# Designing a minibinder for a bacterial VOC domain-containing protein

The target, a bacterial VOC domain-containing protein: MQIGHIELFVTDTAQARQFYEDVLGLEVTAVQGNGQFIWLKLADTEILLRPGLESPFISAYDQATAGLVLYTDNIDQTARTLARRGLKFQVNDGDDDCLTFTDPDGHWFQLVNPEDH

The starting design, an 84-residue minibinder: SFLNLPIPEGKLVAAIYEPKDPNDPIKDVSLLFRARTDKNGIVHVTGLAVINYKNGKVELKDFDFKIKAKTAQELIDKIVEKLQ

Predicted structure:
Amino acid sequence: MQIGHIELFVTDTAQARQFYEDVLGLEVTAVQGNGQFIWLKLADTEILLRPGLESPFISAYDQATAGLVLYTDNIDQTARTLARRGLKFQVNDGDDDCLTFTDPDGHWFQLVNPEDH
Amino acid sequence: SFLNLPIPEGKLVAAIYEPKDPNDPIKDVSLLFRARTDKNGIVHVTGLAVINYKNGKVELKDFDFKIKAKTAQELIDKIVEKLQ
Repeated sequence: MQIGHIELFVTDTAQARQFYEDVLGLEVTAVQGNGQFIWLKLADTEILLRPGLESPFISAYDQATAGLVLYTDNIDQTARTLARRGLKFQVNDGDDDCLTFTDPDGHWFQLVNPEDH
Repeated sequence: SFLNLPIPEGKLVAAIYEPKDPNDPIKDVSLLFRARTDKNGIVHVTGLAVINYKNGKVELKDFDFKIKAKTAQELIDKIVEKLQ
């Protein structure tokens, strides 16, 4: 068996689409359900944005129930590109060399160079 | 939480600066940078600043500064001072 796609439950699909398409630069591949279901592609991975309920606030990546790890071969360039598009990274106090952030609904991501692992 | 912390040597830092003056037109500054202190105590800092204004304007500035600082907070304050 294999992971087929990832589903992210969002309170506002249009707002979430702006984040994933305009900030993260993911490709929109299909729109269904009168705009409530948005298919996105991140390299070889498919992501579905779909309506969901508001989630409890989680203030850190390592306290989340799930996290998506994004690989880059150039963390400085990737982080600068995302920041120019309006992404706000979690303040990290200079404690480690990875960056974390959320989408508008509090889904947690980590940006990392896999060569550092 | 950078008050008395040392310079974060070689790490990729995400930080935020908020002006203390309520009349400052800047809402906040998001900083993304790396810092290295040379043998003369001069901090070489390279990064990107996203300056968010209270009126909704956003300004983007790349920076490459040489700053004399002993703490992370002093470094951040001086980065923002030099961006203006």

The site on the target has a helix running through I75, D76, A79, R80, A83 and R84, a loop from K88 to D97 that is rich in aspartate toward its end, and the strand residue L99. The binder meets it with four strands and the loop preceding them. Every structure and binding outcome here comes from computation, not measurement.

Each trial alters the parent, meaning the best design so far.

## Trial 1: L5K

Binder L5, in the opening loop, only grazes target D93. What does lysine here do to the interaction?

Result: It tightens the predicted interaction, and L5K is carried forward. K5 rests against D93 and forms a salt bridge with it. A positive charge probably suits this acidic loop better than leucine's hydrocarbon does.

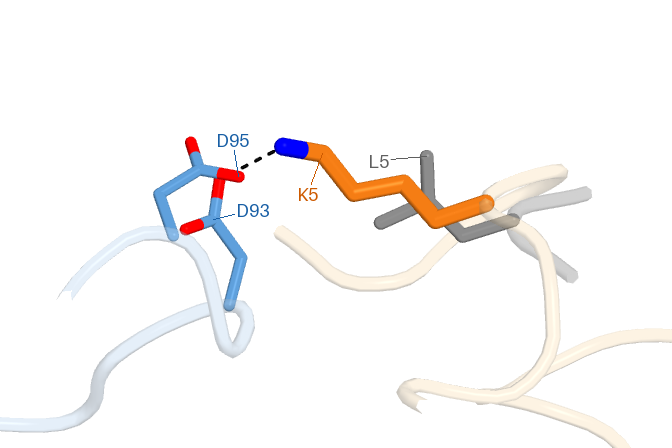
L5K beside target D93 and D95, with the old side chain gray, the new one orange and target residues blue. The close-ups each come from a single predicted structure, whose polar contacts are dashed; the text follows the consensus of the predictions, so the two can differ.

## Trial 2: K11G and S30N

Binder loop residue K11 lies against target G94, while S30, on strand 2, brushes target K88. What verdict would you give this pair?

Result: Favourable; predicted binding goes up, and both substitutions join the parent. G11 and N30 make only faint contact themselves. Elsewhere, target D97 gains a backbone hydrogen bond with binder L12 and a salt bridge with binder R34, and binder V50 meets target A83, although binder F2 and R34 lose some packing. The benefit may be indirect, and neither substitution can be credited alone.

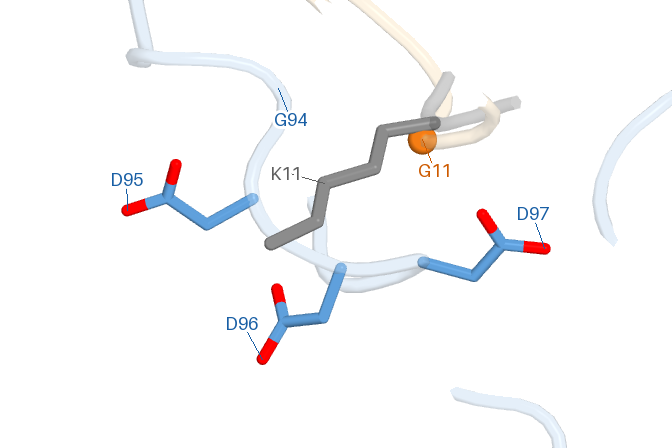
K11G beside target G94, D95, D96 and D97.

## Trial 3: A14Q and R34H

Binder A14, on strand 1, hydrogen-bonds backbone to backbone with target N92. R34, on strand 2, forms salt bridges with target D76 and D97. What do these substitutions do to affinity?

Result: They lower predicted affinity sharply, and the parent stays. The variant cannot be placed reliably on the target, so its contacts are unknown. Glutamine may crowd the backbone pairing, or the shorter, mostly neutral histidine may fail to hold the aspartates.

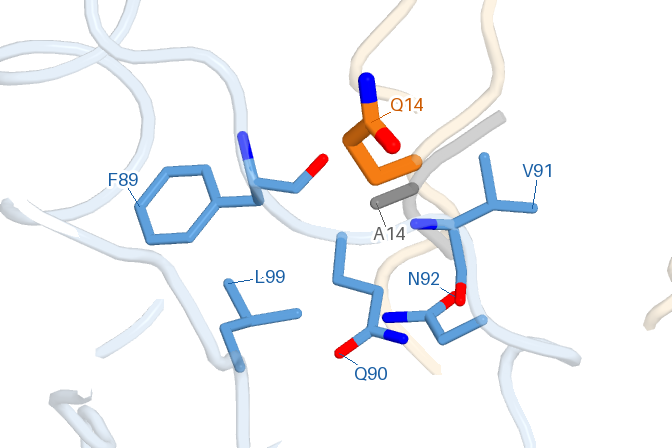
A14Q with target F89, Q90, V91, N92 and L99.

## Trial 4: F2L

Binder loop residue F2 now just skims target N92 and D93. Would leucine make the binder better?

Result: Probably not; predicted binding looks unchanged, and F2 stays. L2 skims the same residues, suggesting that the aromatic ring contributes little.

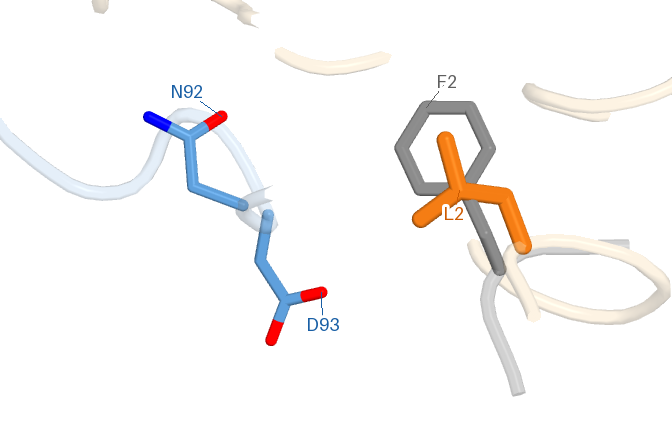
F2L near target N92 and D93.

## Trial 5: R34L and L48M

Binder R34 pairs with target D76 and D97, and L48, on strand 3, leans on target R80 and R84. Would this variant outcompete the parent?

Result: No, it is predicted to lose by a wide margin and is dropped. L34 hardly reaches D76, and binder L12 loses its contacts with target I75 and D97. M48 keeps leucine's partners and adds target A83, so the lost salt bridges at position 34 are the likelier cause.

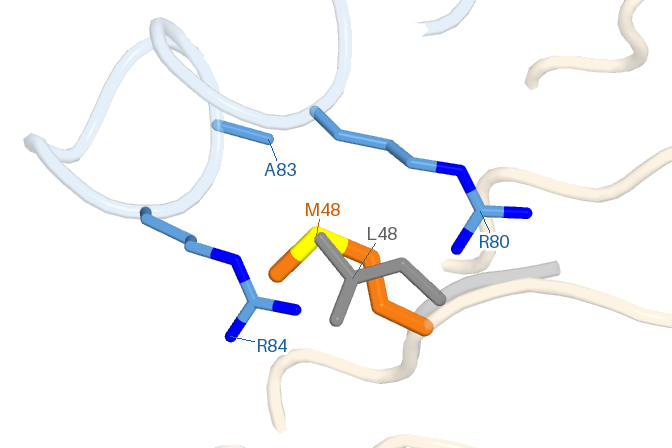
L48M with target R80, A83 and R84.

## Trial 6: K66E

Binder K66, on strand 4, has no lasting contact with the target. What does reversing its charge do to the interaction?

Result: Nothing notable; the modelled interaction holds, and the parent stays. E66 also finds no partner, probably lying too far from the target for its charge to matter.

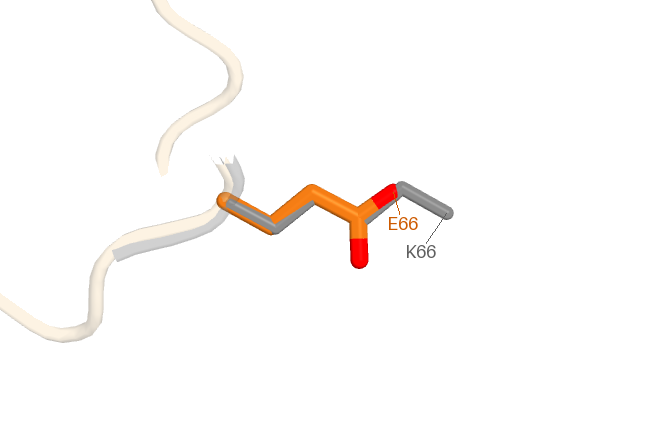
K66E, with no target residue close enough to draw.

## Trial 7: G11M and L12V

Binder G11 lightly touches target G94, D96 and D97. Its loop neighbour L12 nestles against target I75 and L99 and makes backbone hydrogen bonds to N92 and D97. What is your verdict on replacing both?

Result: Neutral; predicted binding is flat, and neither substitution is kept. M11 settles against G94, D96 and D97, while V12 retains leucine's contacts and adds packing against target D97 and C98. Packing also shifts elsewhere, with binder V50 leaving target A83. The gains may be offset, or simply worth little.

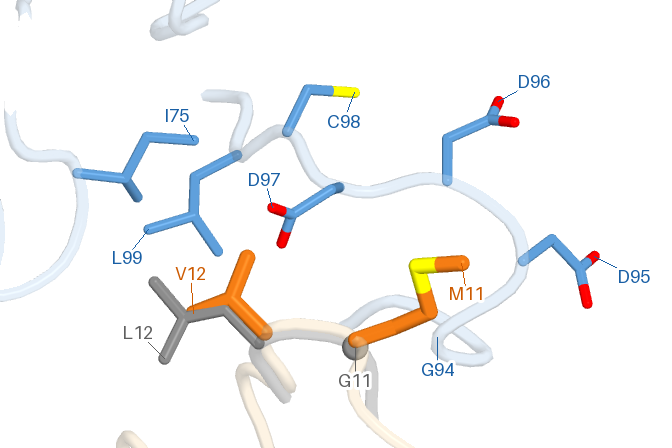
L12V and G11M with target I75 and the stretch from G94 to L99.

## Trial 8: L12H and D62W

Binder L12 covers the hydrophobic target residues I75 and L99, and D62, on strand 4, forms salt bridges with target R80 and R84. What happens to affinity with histidine and tryptophan in their places?

Result: Predicted affinity falls steeply, so the parent stands. H12 still meets I75 and L99 and hydrogen-bonds to target D76 and D97, but binder R34 loses its bridge to D97. W62 merely lies against R80. Lost charge pairing plausibly explains the fall, though the blame cannot be divided between the substitutions.

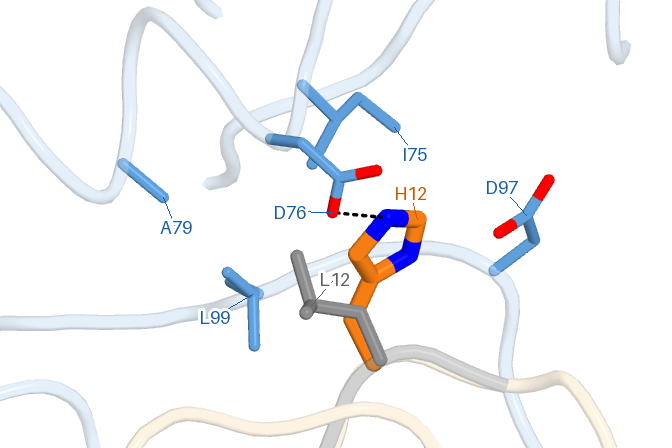
L12H among target I75, D76, A79, D97 and L99.

## Trial 9: G11E and R34N

Binder G11 sits at the edge of target G94, D96 and D97, while R34 bridges target D76 and D97. Would this pair improve the binder?

Result: Probably not; it looks far worse in the prediction and is discarded. E11 has no stable contact, N34 only grazes D76, and binder L12 loses its backbone hydrogen bonds and its hold on target I75. Removing a positive charge and adding a negative one likely pushes this region away from the aspartates.

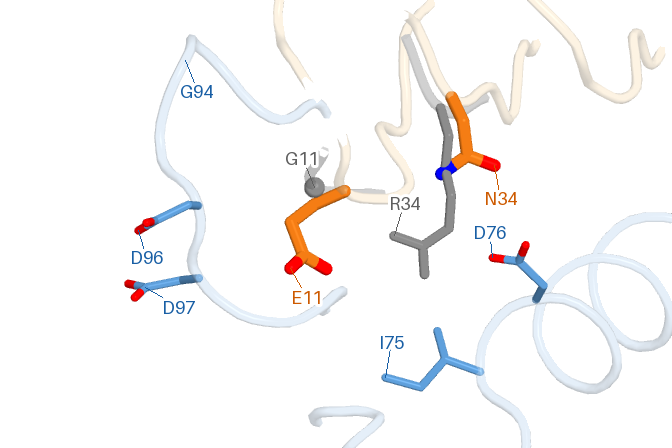
R34N and G11E with target I75, D76, G94, D96 and D97.

## Trial 10: L3E

Binder L3, in the opening loop, makes no persistent target contact. Would a glutamate variant outcompete the parent?

Result: Plausibly not; they are predicted to be evenly matched, and L3 stays. E3 also remains off the target, which may explain the tie. Nearby, binder F2 gains packing against target V91, while binder K5 loses packing against target D93.

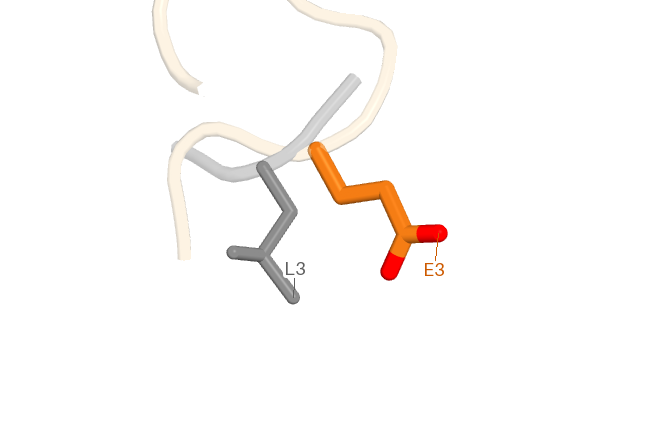
L3E, with no target residue near enough to show.

## Trial 11: L48F and D62M

Binder L48 rests on target R80 and R84, and binder D62 pairs with their charges. What do these substitutions do to the interaction?

Result: They loosen the predicted interaction and are not kept. F48 lies across target A79, R80 and A83, while M62 touches R80 without a salt bridge. Methionine cannot balance the arginines' charge, a plausible cost, although this trial alone cannot clear phenylalanine.

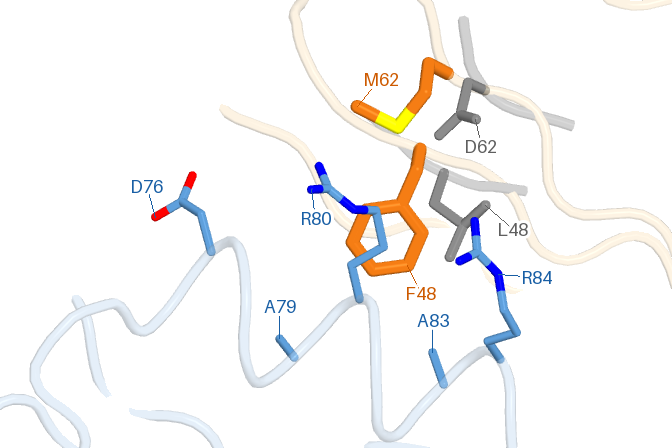
L48F and D62M with target D76, A79, R80, A83 and R84.

## Trial 12: D28E and L48F

In the parent, binder D28, on strand 2, scarcely reaches target K88, and L48 sits against target R80 and R84. What verdict does this pairing earn?

Result: Neutral; computed binding is level, and the parent stays. The longer E28 forms a salt bridge with K88, F48 again covers target A79, R80 and A83, and binder D62 loses its bridge to R84. This points toward D62M as the liability in trial 11, unless E28 is masking a cost of F48.

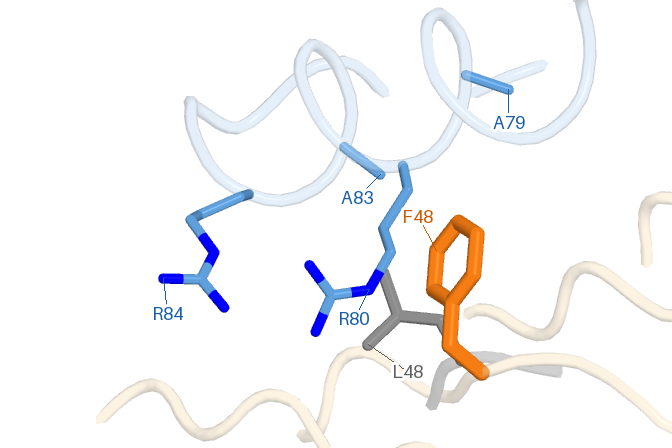
L48F with target A79, R80, A83 and R84.

## Trial 13: D24S

Binder D24 occupies a loop and has no regular partner on the target. What does serine do to affinity?

Result: Nothing meaningful; predicted affinity holds steady, and D24 stays. S24 is likewise out of contact. Binder K5 loses packing against target D93 but keeps its salt bridge, hinting that charge is what counts there.

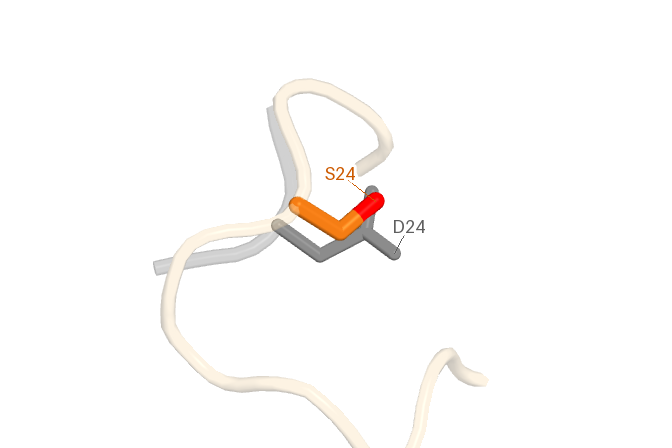
D24S, with no target residue within drawing range.

## Trial 14: K5E and V13H

Binder K5 forms a salt bridge with target D93, and V13, on strand 1, brushes target N92 and G94. Would these substitutions make a better binder?

Result: Probably not; predicted binding is much worse, and both are dropped. H13 lies against G94 and hydrogen-bonds to its backbone, but E5 puts a negative charge beside D93, and binder L12 loses its backbone bond to N92. Repulsion at position 5 would fit trial 1, though H13 may share the blame.

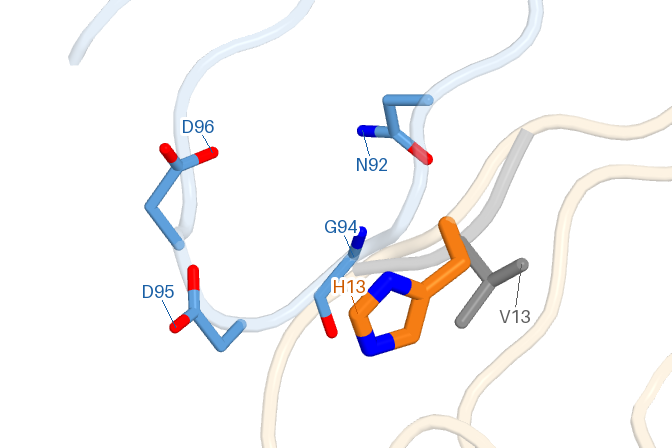
V13H with target N92, G94, D95 and D96.

## Trial 15: F33Y and L60A

Binder F33, on strand 2, has no sustained target contact, while L60, on strand 4, presses against target R84. Would this variant outcompete the parent?

Result: Yes, the prediction suggests it would, and it becomes the parent. Y33 stays off the target and A60 still meets R84. Binder P8 gains packing against target G94, while binder K5 loses packing against target D93. These contacts do not explain the gain or show which substitution supplies it.

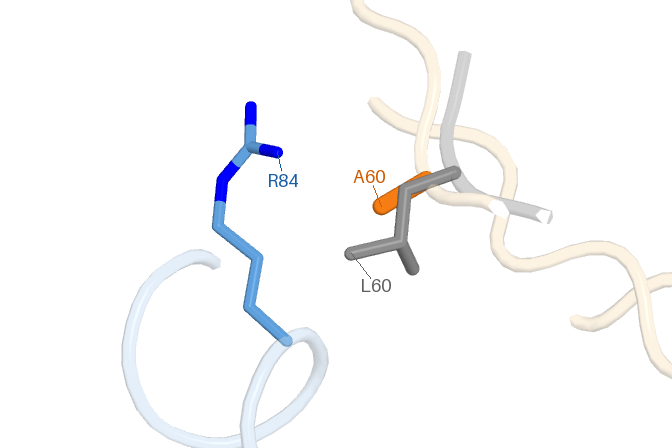
L60A beside target R84.

## Trial 16: I16V and R34K

Binder I16, on strand 1, contacts target V91. R34 lies along target D76 and forms salt bridges with it and D97. What do these conservative substitutions do to the interaction?

Result: They loosen the modelled interaction, so the parent stays. V16 still meets V91. K34 touches D76 but forms no salt bridge, and binder L12 loses its backbone bond to D97. Arginine's broad guanidinium group probably spans the aspartates as lysine's amine cannot, although I16V may also contribute.

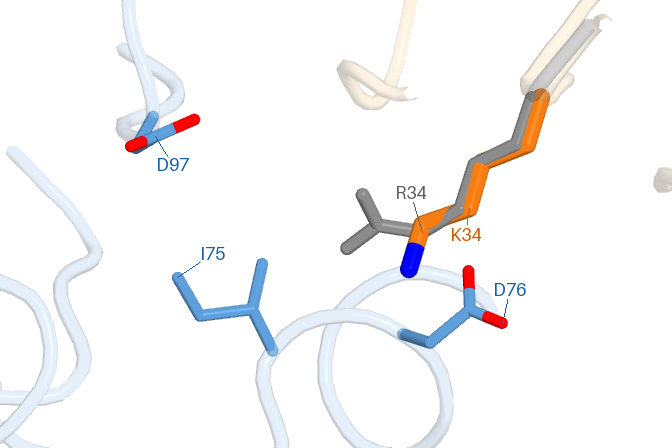
R34K with target I75, D76 and D97.

## What this target wants from a binder

The best design comes from trial 15 and carries L5K, K11G, S30N, F33Y and L60A. It is predicted to bind far better than the starting design, with a confidently modelled interface.

Its sequence: SFLNKPIPEGGLVAAIYEPKDPNDPIKDVNLLYRARTDKNGIVHVTGLAVINYKNGKVEAKDFDFKIKAKTAQELIDKIVEKLQ

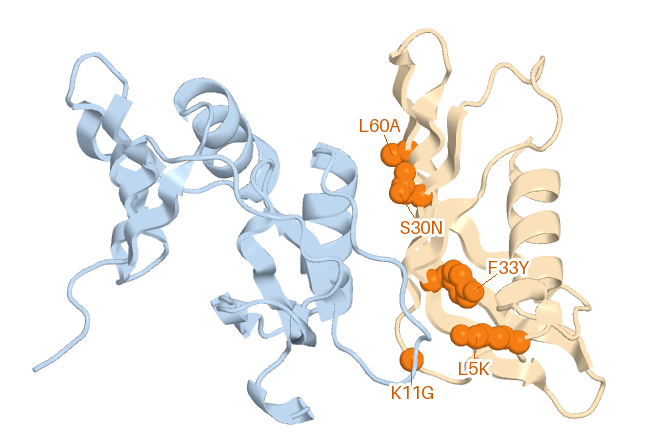
The whole final complex, with the target pale blue, the binder pale orange and side chains that differ from the start as orange spheres.

The predictions favor matching the target's charges: lysine at binder position 5 for target D93, arginine at 34 for target D76 and D97, and aspartate at 62 for target R80 and R84. Only the first is tested in isolation, but every variant replacing R34 or D62 fares worse.

Between these charges, the favored design keeps backbone hydrogen bonds from binder L12 and A14 to the target loop. It also places hydrophobic side chains at binder position 12 against target I75 and L99, at 16 against V91, at 32 against A79, F89 and L99, and at 48 and 50 along the helix. Small residues suffice at binder positions 11 and 60.

The predictions argue against acidic residues facing the target's aspartate-rich loop, against trading the salt bridges at binder positions 34 and 62 for hydrophobic bulk, and against assuming that lysine can stand in for R34.